# Designing a Minibinder Against Darcynin

The target is Darcynin from the *Telluria* group, and the binder is a minibinder of 67 residues.

Target sequence: MKPKLTYTVIMCYNFSNTWLGMSRDQRKAFEMEHVVPIFARYDKLLRRRAYDAEGFCTEFTDFMIIETTDLAYYYYMVEELRDSRLLSDGLCSIDKVFIGIEDGYHQFEEDLAKEVEHESVAA

Starting binder sequence: GSFLSKRELADAMRYLFSSDSDIKREMPKKTLRLVLKYADANSPEAAEIAREYFDERGKDFDAFLAQ

Folding the sequences together gives this model.
């Protein structure tokens, strides 16, 4: 039996002055056409939350927490974002990424204990 | 900045379907379907705005999503 690990990604990004100079209606329209379809494609595969960070952080304006059991879906979503006009035109940049496994050491210990018990019973 | 939060989807949907917006006519149907499926799954208010737009034009919102 293979356990599923939960990966948590913290993706930190900055919106450019060009983007911030656009009207809110222009930004909504751009996101609905070029960005939301990407998020929609992965909505069942990635759990995603976005956070404003301007008043709390000097390095980036926003970050996103992404949870998944398969990093390939995160990677594919990022590749689509990189190819989108949002990133390819420099309206936004992904500046820092952290990836961890929720309670990974505890899950590792549980899995190891099950593996050892299974081997003992079979002998 | 933004990456439209679920709370902001309704305002964005309202703009998308406003009479002054050309985006709904220019957006590929597959893209529009993905956007509407996302709204339907994530924001009851955004889904209602889209559904009202379809109803006013005699079109079936659920049938469009099912394609």
């Amino acid at each position: 039996m293979k356990p599923k690990l939960t990966y948590t990604v913290i993706m930190c990004y900055n919106f450019s002055n060009t983007w911030l100079g656009m009207s809110r209606d222009q930004r909504k329209a751009f996101e609905m056409e070029h960005v939301v379809p990407i998020f929609a494609r992965y909505d069942k595969l990635l759990r995603r939350r976005a956070y404003d960070a301007e008043g709390f952080c000097t390095e980036f304006t926003d970050f996103m927490i992404i949870e998944t059991t398969d990093l390939a879906y995160y990677y594919y979503m990022v590749e689509e974002l990189r190819d989108s006009r949002l990133l390819s035109d420099g309206l936004c940049s992904i500046d820092k990424v952290f990836i961890g496994i929720e309670d990974g050491y505890h899950q590792f210990e549980e899995d190891l204990a099950k593996e050892v018990e299974h081997e003992s019973v079979a002998a | 900045g933004s990456f439209l939060s679920k709370r902001e989807l309704a305002d964005a949907m309202r703009y998308l379907f406003s009479s002054d917006s050309d985006i709904k006519r220019e957006m590929p149907k597959k893209t529009l379907r993905l956007v509407l499926k996302y709204a339907d799954a994530n924001s009851p208010e955004a889904a209602e705005i889209a559904r009202e737009y379809f109803d006013e034009r005699g079109k079936d919102f659920d049938a469009f999503l099912a394609q």

Nothing here was measured in a laboratory: the structures and the outcomes alike are computed, and whether any of these proteins really binds is unknown.

## Leucine in place of Met13

Met13 sits on the binder's first helix, where its side chain lies against the target's Met32. The swap exchanges one hydrophobic side chain for another, shorter and branched.

The variant is predicted to bind better than the starting design, so Leu13 is carried forward. Leu13 rests on the same target residue, Met32, as before. The contact list therefore does not explain the gain; a stiffer side chain may simply suit this spot better than a flexible one.

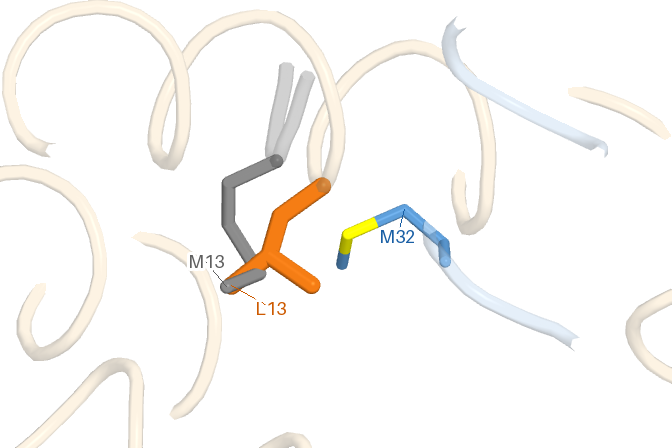
Close-up of leucine in place of Met13, with the target's Met32; the old side chain is gray, the new one orange and the target's residues blue. Throughout, dashed lines are the polar contacts of just the one model drawn; the description keeps to bonds found in a majority of the models.

## Glycine in place of Ala12

Next to Leu13 on the same helix, Ala12 makes small hydrophobic contacts with the target's Lys28 and Met32. Glycine removes the side chain altogether.

This variant ranks level with the running best, which stays as it was. Gly12 only grazes Lys28 and Met32. Elsewhere, the binder's Leu34 gains contact with the target's Ala40, while Val35 loses its contact with Met32. The alanine's methyl group is small, so it probably contributed little.

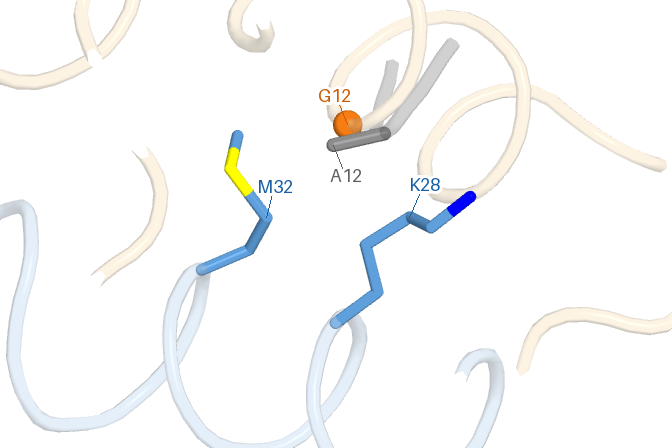
Close-up of glycine in place of Ala12, with the target's Lys28 and Met32.

## Aspartate in place of Asn42

Asn42 lies on the binder's second helix and hydrogen bonds to the target's Asp43. The swap is nearly the same size, but it turns a neutral side chain into a negative one.

It is computed to be highly unfavorable, and the running best is kept. The model gives no trustworthy placement for Asp42, so there are no new contacts to read. The likely reason is charge: a second aspartate facing the target's Asp43 should be repelled.

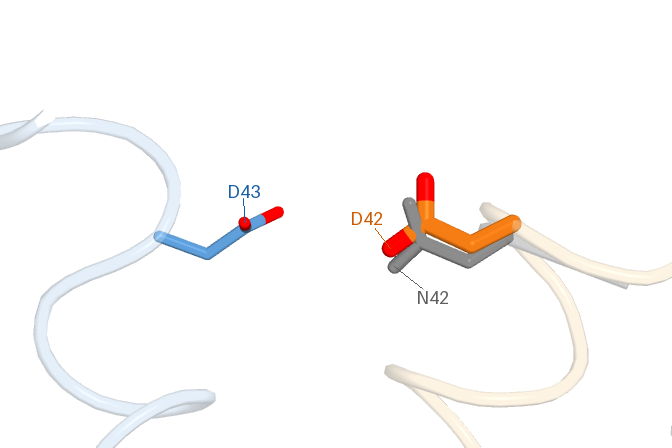
Close-up of aspartate in place of Asn42, with the target's Asp43.

## Glycine in place of Ser2, isoleucine in place of Val35

Ser2, in the loop that opens the binder, makes only light contact with the target's Phe15, Glu31, Asp52 and Asp62. Val35, on the second helix, lies against Met32, Val36 and Pro37 of the target. One swap strips a small polar side chain; the other enlarges a hydrophobic one.

Together they rank better than the running best, and both are carried forward. Gly2 still touches its neighbors only lightly, and Ile35 covers the same three target residues, though the binder's Leu4 loses contact with Met32. Isoleucine's extra bulk may fill the hydrophobic patch more fully, but the two swaps were not separated.

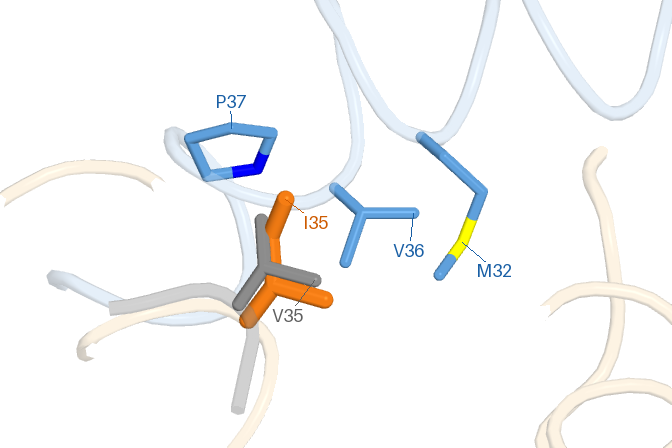
Close-up of isoleucine in place of Val35, with the target's Met32, Val36 and Pro37.

## Histidine in place of Phe3, arginine in place of Leu4

Phe3, in the opening loop, is surrounded by the target's Tyr13, Phe15, Val35, Phe39, Met64 and Leu86. Beside it, Leu4 lies against the target's Lys28, and its backbone hydrogen bonds to Glu31. Both swaps bring in more polar side chains.

The variant is inferior by the score, and by a wide margin; neither swap is kept. No reliable placement emerges for either new residue. A plausible reason is that polar side chains are a poor trade for hydrophobic ones here, though the pair cannot show which swap does the harm.

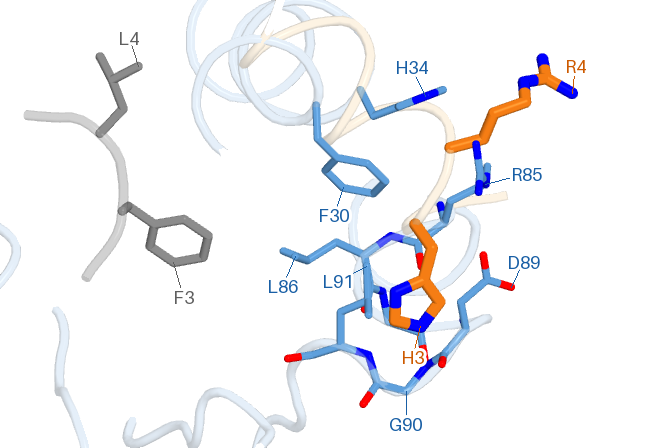
Close-up of histidine in place of Phe3 and arginine in place of Leu4, laid onto the earlier design's pose, with target residues including Phe30, His34, Arg85 and Leu86.

## Asparagine in place of Asp11, methionine in place of Ile35

Asp11, on the first helix, comes lightly near the target's Lys28. Ile35 lies against Met32, Val36 and Pro37. The first swap removes a negative charge; the second exchanges a branched hydrophobic side chain for a long, flexible one.

This pair is predicted to bind far worse, and the running best stands. Neither new side chain is placed with confidence. Losing a charge opposite to that of Lys28 could hurt, but the known contacts do not account for so large a drop, nor do they assign it to one swap.

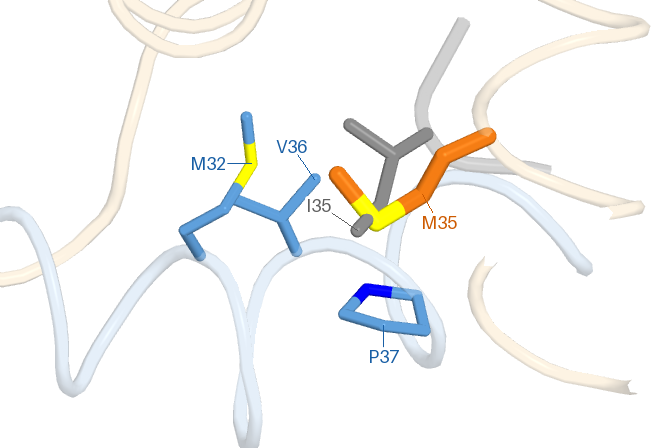
Close-up of methionine in place of Ile35, with the target's Met32, Val36 and Pro37.

## Arginine in place of Gly2, tryptophan in place of Phe3

Gly2 has only faint contact with the target's Phe15, Glu31, Asp52 and Asp62, a neighborhood that includes three acidic residues. Phe3 still fills its pocket of Tyr13, Phe15, Val35, Phe39, Met64 and Leu86. The swaps add a positive charge at one position and a larger aromatic ring at the other.

The variant ranks far worse, so both are dropped. Yet its modelled contacts look richer. Arg2 forms a salt bridge with the target's Glu54 and lies against Phe15 and Asp62. Trp3 keeps all of phenylalanine's neighbors, adds Glu31 and Ala50, and hydrogen bonds to Tyr13. The binder's Asp11 also gains a salt bridge with Lys28, while Asn42 loses its hydrogen bond to Asp43. These contacts do not explain the result.

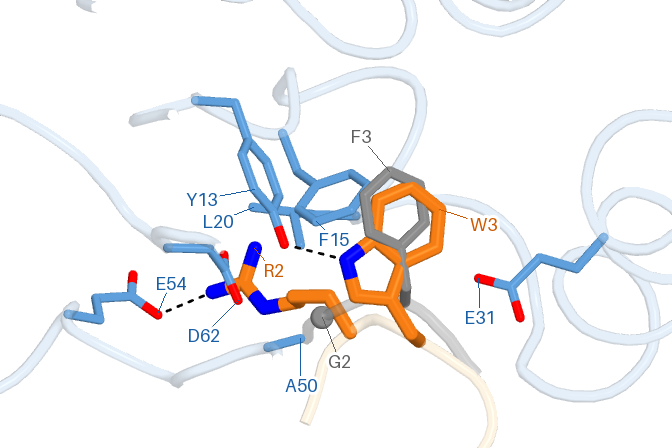
Close-up of arginine in place of Gly2 and tryptophan in place of Phe3, with target residues including Tyr13, Phe15, Glu54 and Asp62.

## Phenylalanine in place of Tyr15, alanine in place of Leu16

Tyr15, on the first helix, rests on the target's Asp25 and Ala29. Its neighbor Leu16 just reaches Met32. One swap removes a hydroxyl group; the other trims a hydrophobic side chain.

The score barely distinguishes this variant from the running best, which remains unchanged. Phe15 keeps Asp25 but loses Ala29, and Ala16 has no steady contact with the target. Since the contacts lost were modest, neither original side chain seems essential, although two opposing effects could also cancel.

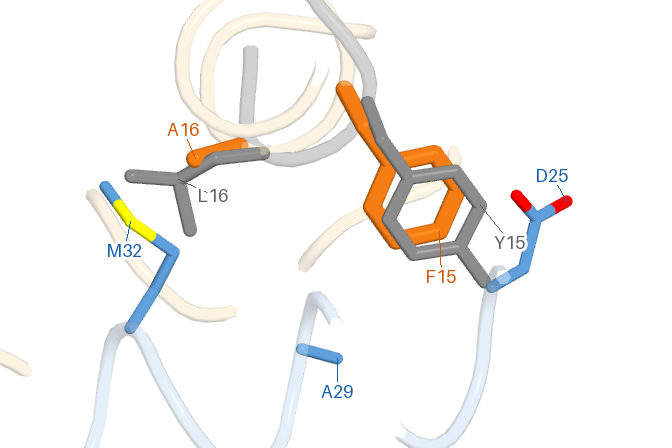
Close-up of phenylalanine in place of Tyr15 and alanine in place of Leu16, with the target's Asp25, Ala29 and Met32.

## Alanine in place of Tyr15, arginine in place of Glu26

Tyr15 again starts out against the target's Asp25 and Ala29. Glu26, in the loop before the second helix, has no steady contact with the target. Here a large aromatic side chain becomes a small one, and a negative charge becomes positive.

The pair is computed to be favorable, and both swaps join the running best. Ala15 makes no steady contact, while Arg26 forms a salt bridge with the target's Glu33. That pairing of opposite charges is the likelier source of the gain, but no variant tests it alone.

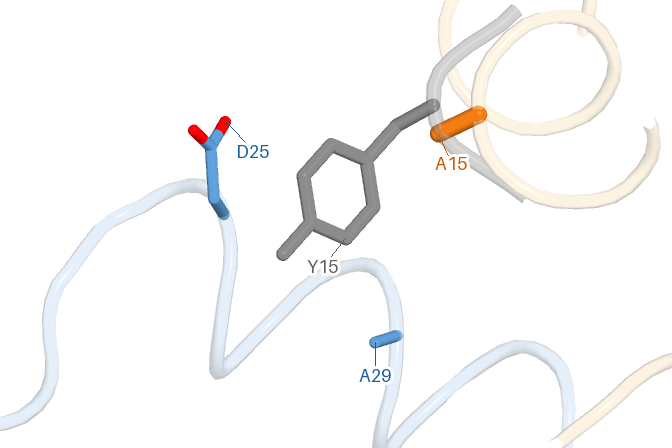
Close-up of alanine in place of Tyr15, with the target's Asp25 and Ala29.

## Tyrosine in place of Phe3, methionine in place of Leu16

Phe3 occupies the same largely hydrophobic pocket as before, and Leu16 touches the target's Met32 lightly. Tyrosine keeps the aromatic ring and adds a hydroxyl; methionine keeps the hydrophobic character but is more flexible.

By the score this variant is much inferior, and the running best is retained. Neither new side chain has a dependable placement. The added polar group at position 3 may be poorly accommodated among hydrophobic neighbors, though the methionine cannot be excluded as a cause.

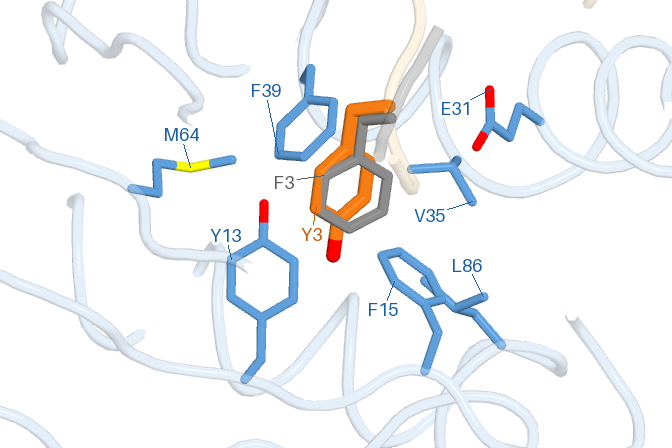
Close-up of tyrosine in place of Phe3, with target residues including Tyr13, Phe15, Phe39, Met64 and Leu86.

## Glycine in place of Ala12, aspartate in place of Thr31

Ala12 now lies against the target's Met32. Thr31, at the start of the second helix, rests on Pro37. Glycine returns at position 12, this time alongside a new negative charge at position 31.

The variant is predicted to bind better, and both swaps are carried forward. Gly12 only brushes Lys28 and Met32. Asp31 keeps its contact with Pro37 and adds a salt bridge with the target's Arg41. Elsewhere, the binder's Lys6 gains a salt bridge with Asp43, while Asn42 loses its hydrogen bond there and Ile23 loses Ala29 and Glu33. Glycine alone made no difference in an earlier background, so the new charge pairing is the likelier help, though not proven.

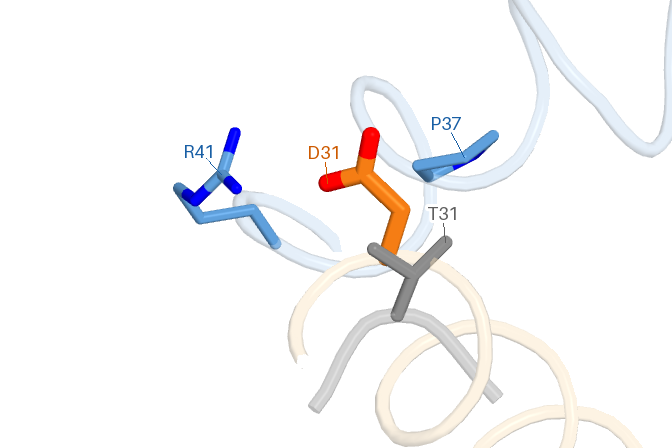
Close-up of aspartate in place of Thr31, with the target's Pro37 and Arg41.

## Arginine in place of Lys30, leucine in place of Phe61

Lys30, on the second helix, sits near the target's Arg41, a neighbor of like charge. Phe61, on the fourth helix, has no steady contact with the target.

The two swaps leave the ranking essentially where it was, and the running best is unchanged. Arg30 touches Arg41 only faintly, and Leu61 remains away from the target. Position 30 keeps its positive charge, so little about the interface has changed.

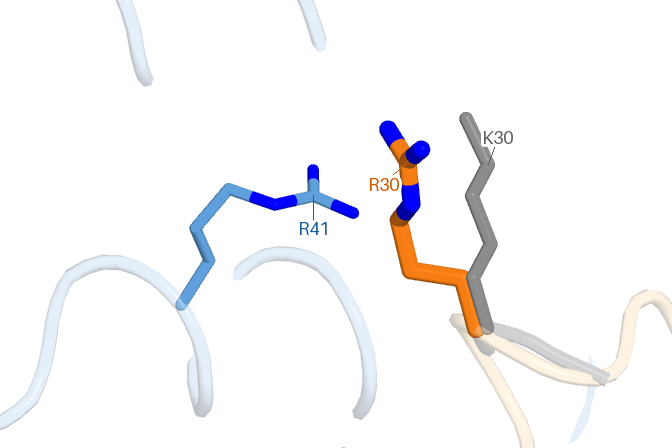
Close-up of arginine in place of Lys30, with the target's Arg41.

## Isoleucine in place of Leu34, arginine in place of Asn42

Leu34, on the second helix, lies against the target's Arg41. Asn42 now has only slight contact with Asp43. The first swap reshapes a hydrophobic side chain; the second introduces a positive charge opposite an acidic residue.

No real change in predicted binding follows, and neither swap is adopted. Ile34 touches Pro37, Ala40 and Arg41, and Arg42 forms a salt bridge with Asp43, but the binder's Leu9 loses Met32. Unlike aspartate, arginine has a charge that suits Asp43, which may be why position 42 tolerates it.

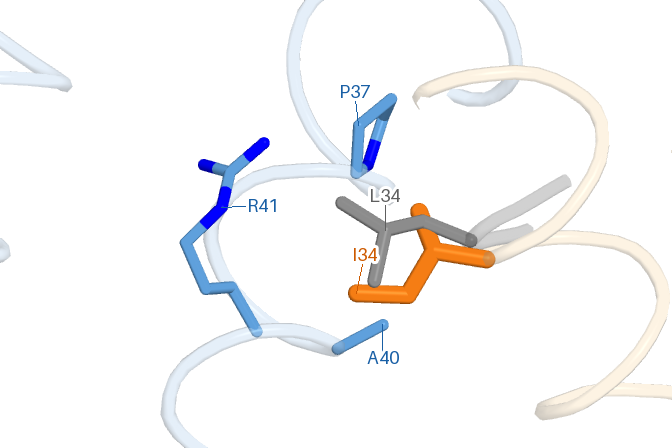
Close-up of isoleucine in place of Leu34, with the target's Pro37, Ala40 and Arg41.

## Glycine in place of Asp31, valine in place of Ile35

Asp31 lies against the target's Pro37 and holds a salt bridge with Arg41. Ile35 covers Met32, Val36 and Pro37. Both swaps make the side chain smaller, and the first also removes a charge.

The pair ranks worse, so the running best keeps Asp31 and Ile35. Gly31 barely reaches Pro37 and has no salt bridge; Val35 retains Val36 and Pro37 but loses Met32. The lost charge pairing and the reduced hydrophobic contact both fit the result, and their shares cannot be separated.

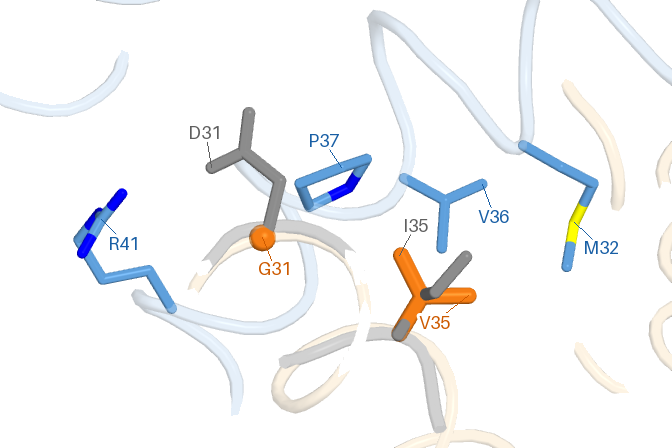
Close-up of glycine in place of Asp31 and valine in place of Ile35, with the target's Met32, Val36, Pro37 and Arg41.

## Alanine in place of Ser18, isoleucine in place of Leu34

Ser18, toward the end of the first helix, has no steady contact with the target. Leu34 rests on Arg41, as before.

This variant is about equal to the running best, which stands. Ala18 also stays clear of the target, while Ile34 touches Pro37 and Ala40 instead of Arg41. Leucine and isoleucine are similar in size and hydrophobicity, which probably makes them interchangeable here.

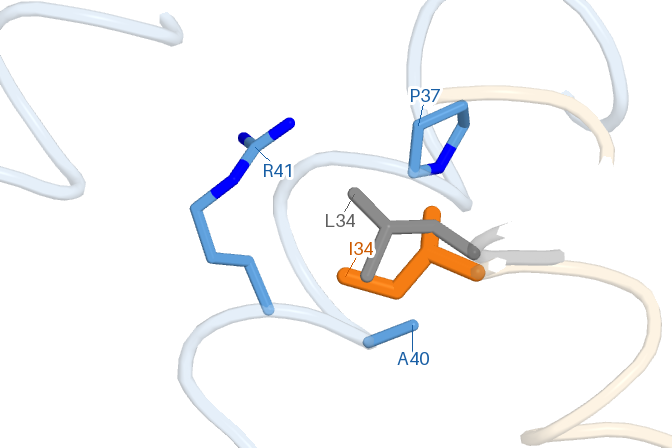
Close-up of isoleucine in place of Leu34, with the target's Pro37, Ala40 and Arg41.

## Threonine in place of Ser21

Ser21 sits in the loop after the first helix and has no steady contact with the target. Threonine keeps the hydroxyl and adds a methyl group.

The swap is computed to be neutral and is not carried forward. Thr21 also makes no steady contact, though the binder's Leu16 loses its contact with the target's Glu33. A small change away from the interface would be expected to matter little.

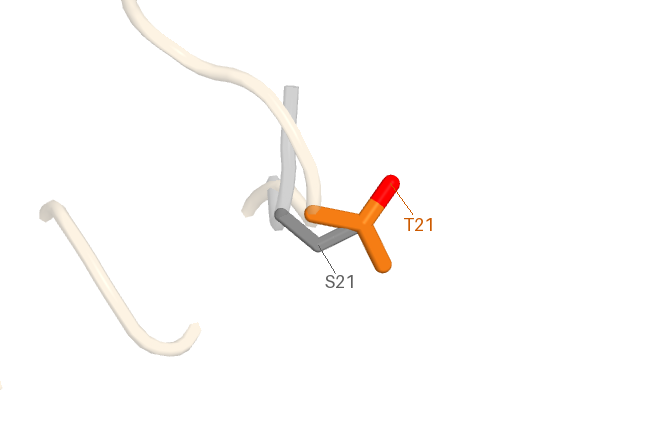
Close-up of threonine in place of Ser21, with no target residue close enough to be drawn.

## Proline in place of Leu4, tyrosine in place of Leu16

Leu4 lies against the target's Lys28, Glu31 and Met32, and its backbone hydrogen bonds to Glu31. Leu16 touches Met32 and Glu33. Proline constrains the backbone, while tyrosine brings a larger, more polar side chain.

The result is computed to be strongly unfavorable, and both leucines stay. Neither replacement is placed reliably. Proline's rigidity may be a poor match for a residue whose backbone takes part in binding, but the tyrosine could share the blame.

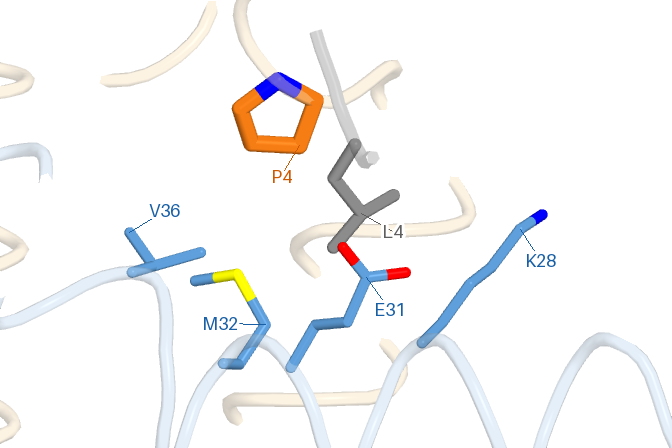
Close-up of proline in place of Leu4, laid onto the earlier design's pose, with the target's Lys28, Glu31, Met32 and Val36.

## Histidine in place of Phe3, glycine in place of Arg26

Phe3 still holds its six-residue pocket, and Arg26 its salt bridge with the target's Glu33. Histidine is tried again at position 3, now with a different partner, and glycine removes the charge at position 26.

The variant is predicted to bind much worse, and the running best remains. This time the histidine is placed: it hydrogen bonds to Tyr13 and touches Phe15 and Ala50, but loses Val35, Phe39, Met64 and Leu86. Gly26 only skims Glu33. The lost hydrophobic contact is a likely cause, with the missing salt bridge a possible contributor.

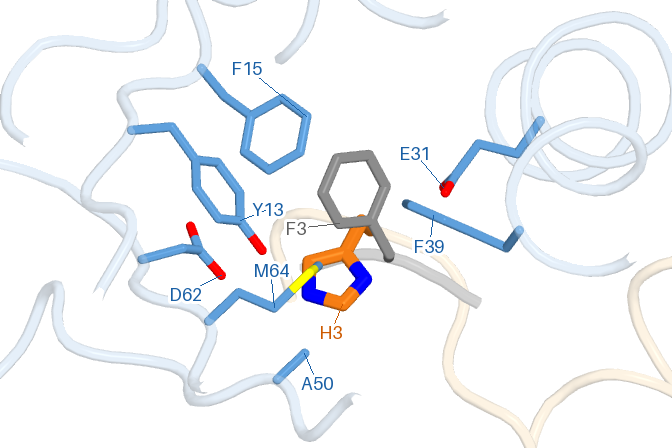
Close-up of histidine in place of Phe3, with target residues including Tyr13, Phe15, Phe39, Ala50 and Met64.

## Arginine in place of Tyr38

Tyr38, on the second helix, lies against the target's Val36, Ala40 and Asp43 and hydrogen bonds to Arg48. Arginine offers a positive charge to a site with both an acidic and a basic neighbor.

The swap ranks worse, and Tyr38 is kept. Arg38 does form a salt bridge with Asp43, but it also sits near the like-charged Arg48, and the binder's Lys6 loses its own salt bridge with Asp43. The new attraction probably does not repay the repulsion and the lost contacts.

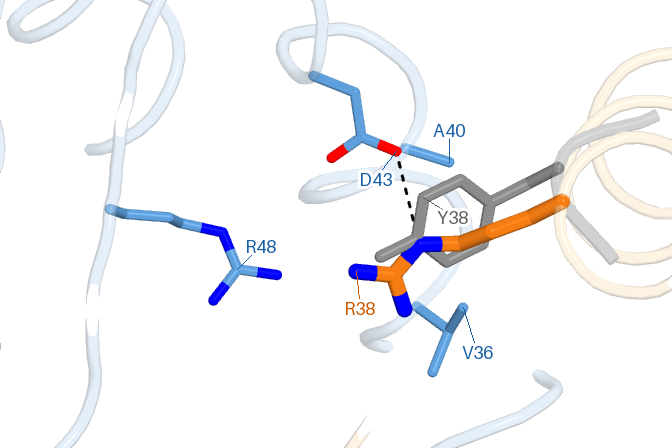
Close-up of arginine in place of Tyr38, with the target's Val36, Ala40, Asp43 and Arg48.

## The overall best

The best design is the running best that entered the last comparison. It carries Gly2, Gly12, Leu13, Ala15, Arg26, Asp31 and Ile35, and it ranks far better than the starting design.

Final binder sequence: GGFLSKRELADGLRALFSSDSDIKRRMPKKDLRLILKYADANSPEAAEIAREYFDERGKDFDAFLAQ

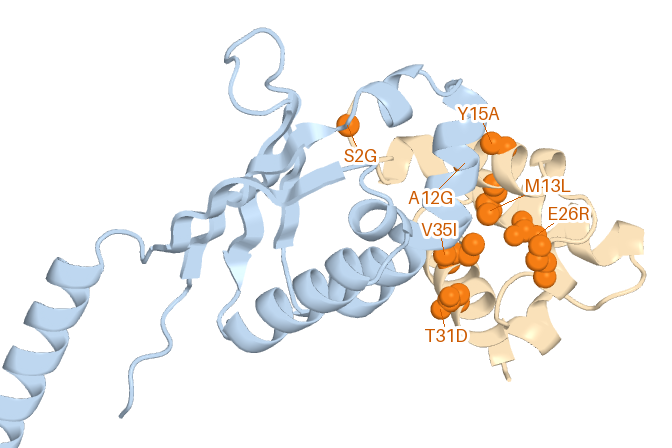
The whole final complex, with the target pale blue, the binder pale orange and the side chains that differ from the start shown as orange spheres.

## What this target wants from a binder

The predictions favor a hydrophobic anchor in the opening loop. Phe3 fills a pocket made by the target's Tyr13, Phe15, Val35, Phe39, Met64 and Leu86, and every variant with histidine, tyrosine or tryptophan there ranks far worse. Each had a second swap, so the case is strong but not isolated. Leu4 deserves similar caution: arginine and proline both appear only in variants that fare badly.

Along the helices, the target's Met32, Val36 and Pro37 favor compact hydrophobic side chains. Leucine at position 13 helps on its own. Isoleucine at position 35 is the best choice seen, with valine and methionine both appearing in poorer variants, again with companions. Position 34 accepts leucine or isoleucine.

Around this core, charge should complement the target. Arg26 facing Glu33 and Asp31 facing Arg41 both arrive in improved variants, though always with a partner. Near Asp43, a new negative charge is to be avoided: aspartate at position 42 does great harm by itself, while arginine there is tolerated. Tyr38 is best left alone, since it combines hydrophobic contact with a hydrogen bond to Arg48, and a positive charge there ranks worse.

Positions 12 and 15 tolerate small side chains, so not every contact needs to be large. Nor do more contacts guarantee a better prediction: the variant with Arg2 and Trp3 gained several and still ranked far worse. For this target, the predictions favor keeping the hydrophobic anchor intact, matching charges at the rim, and testing swaps singly wherever a lesson still rests on a pair.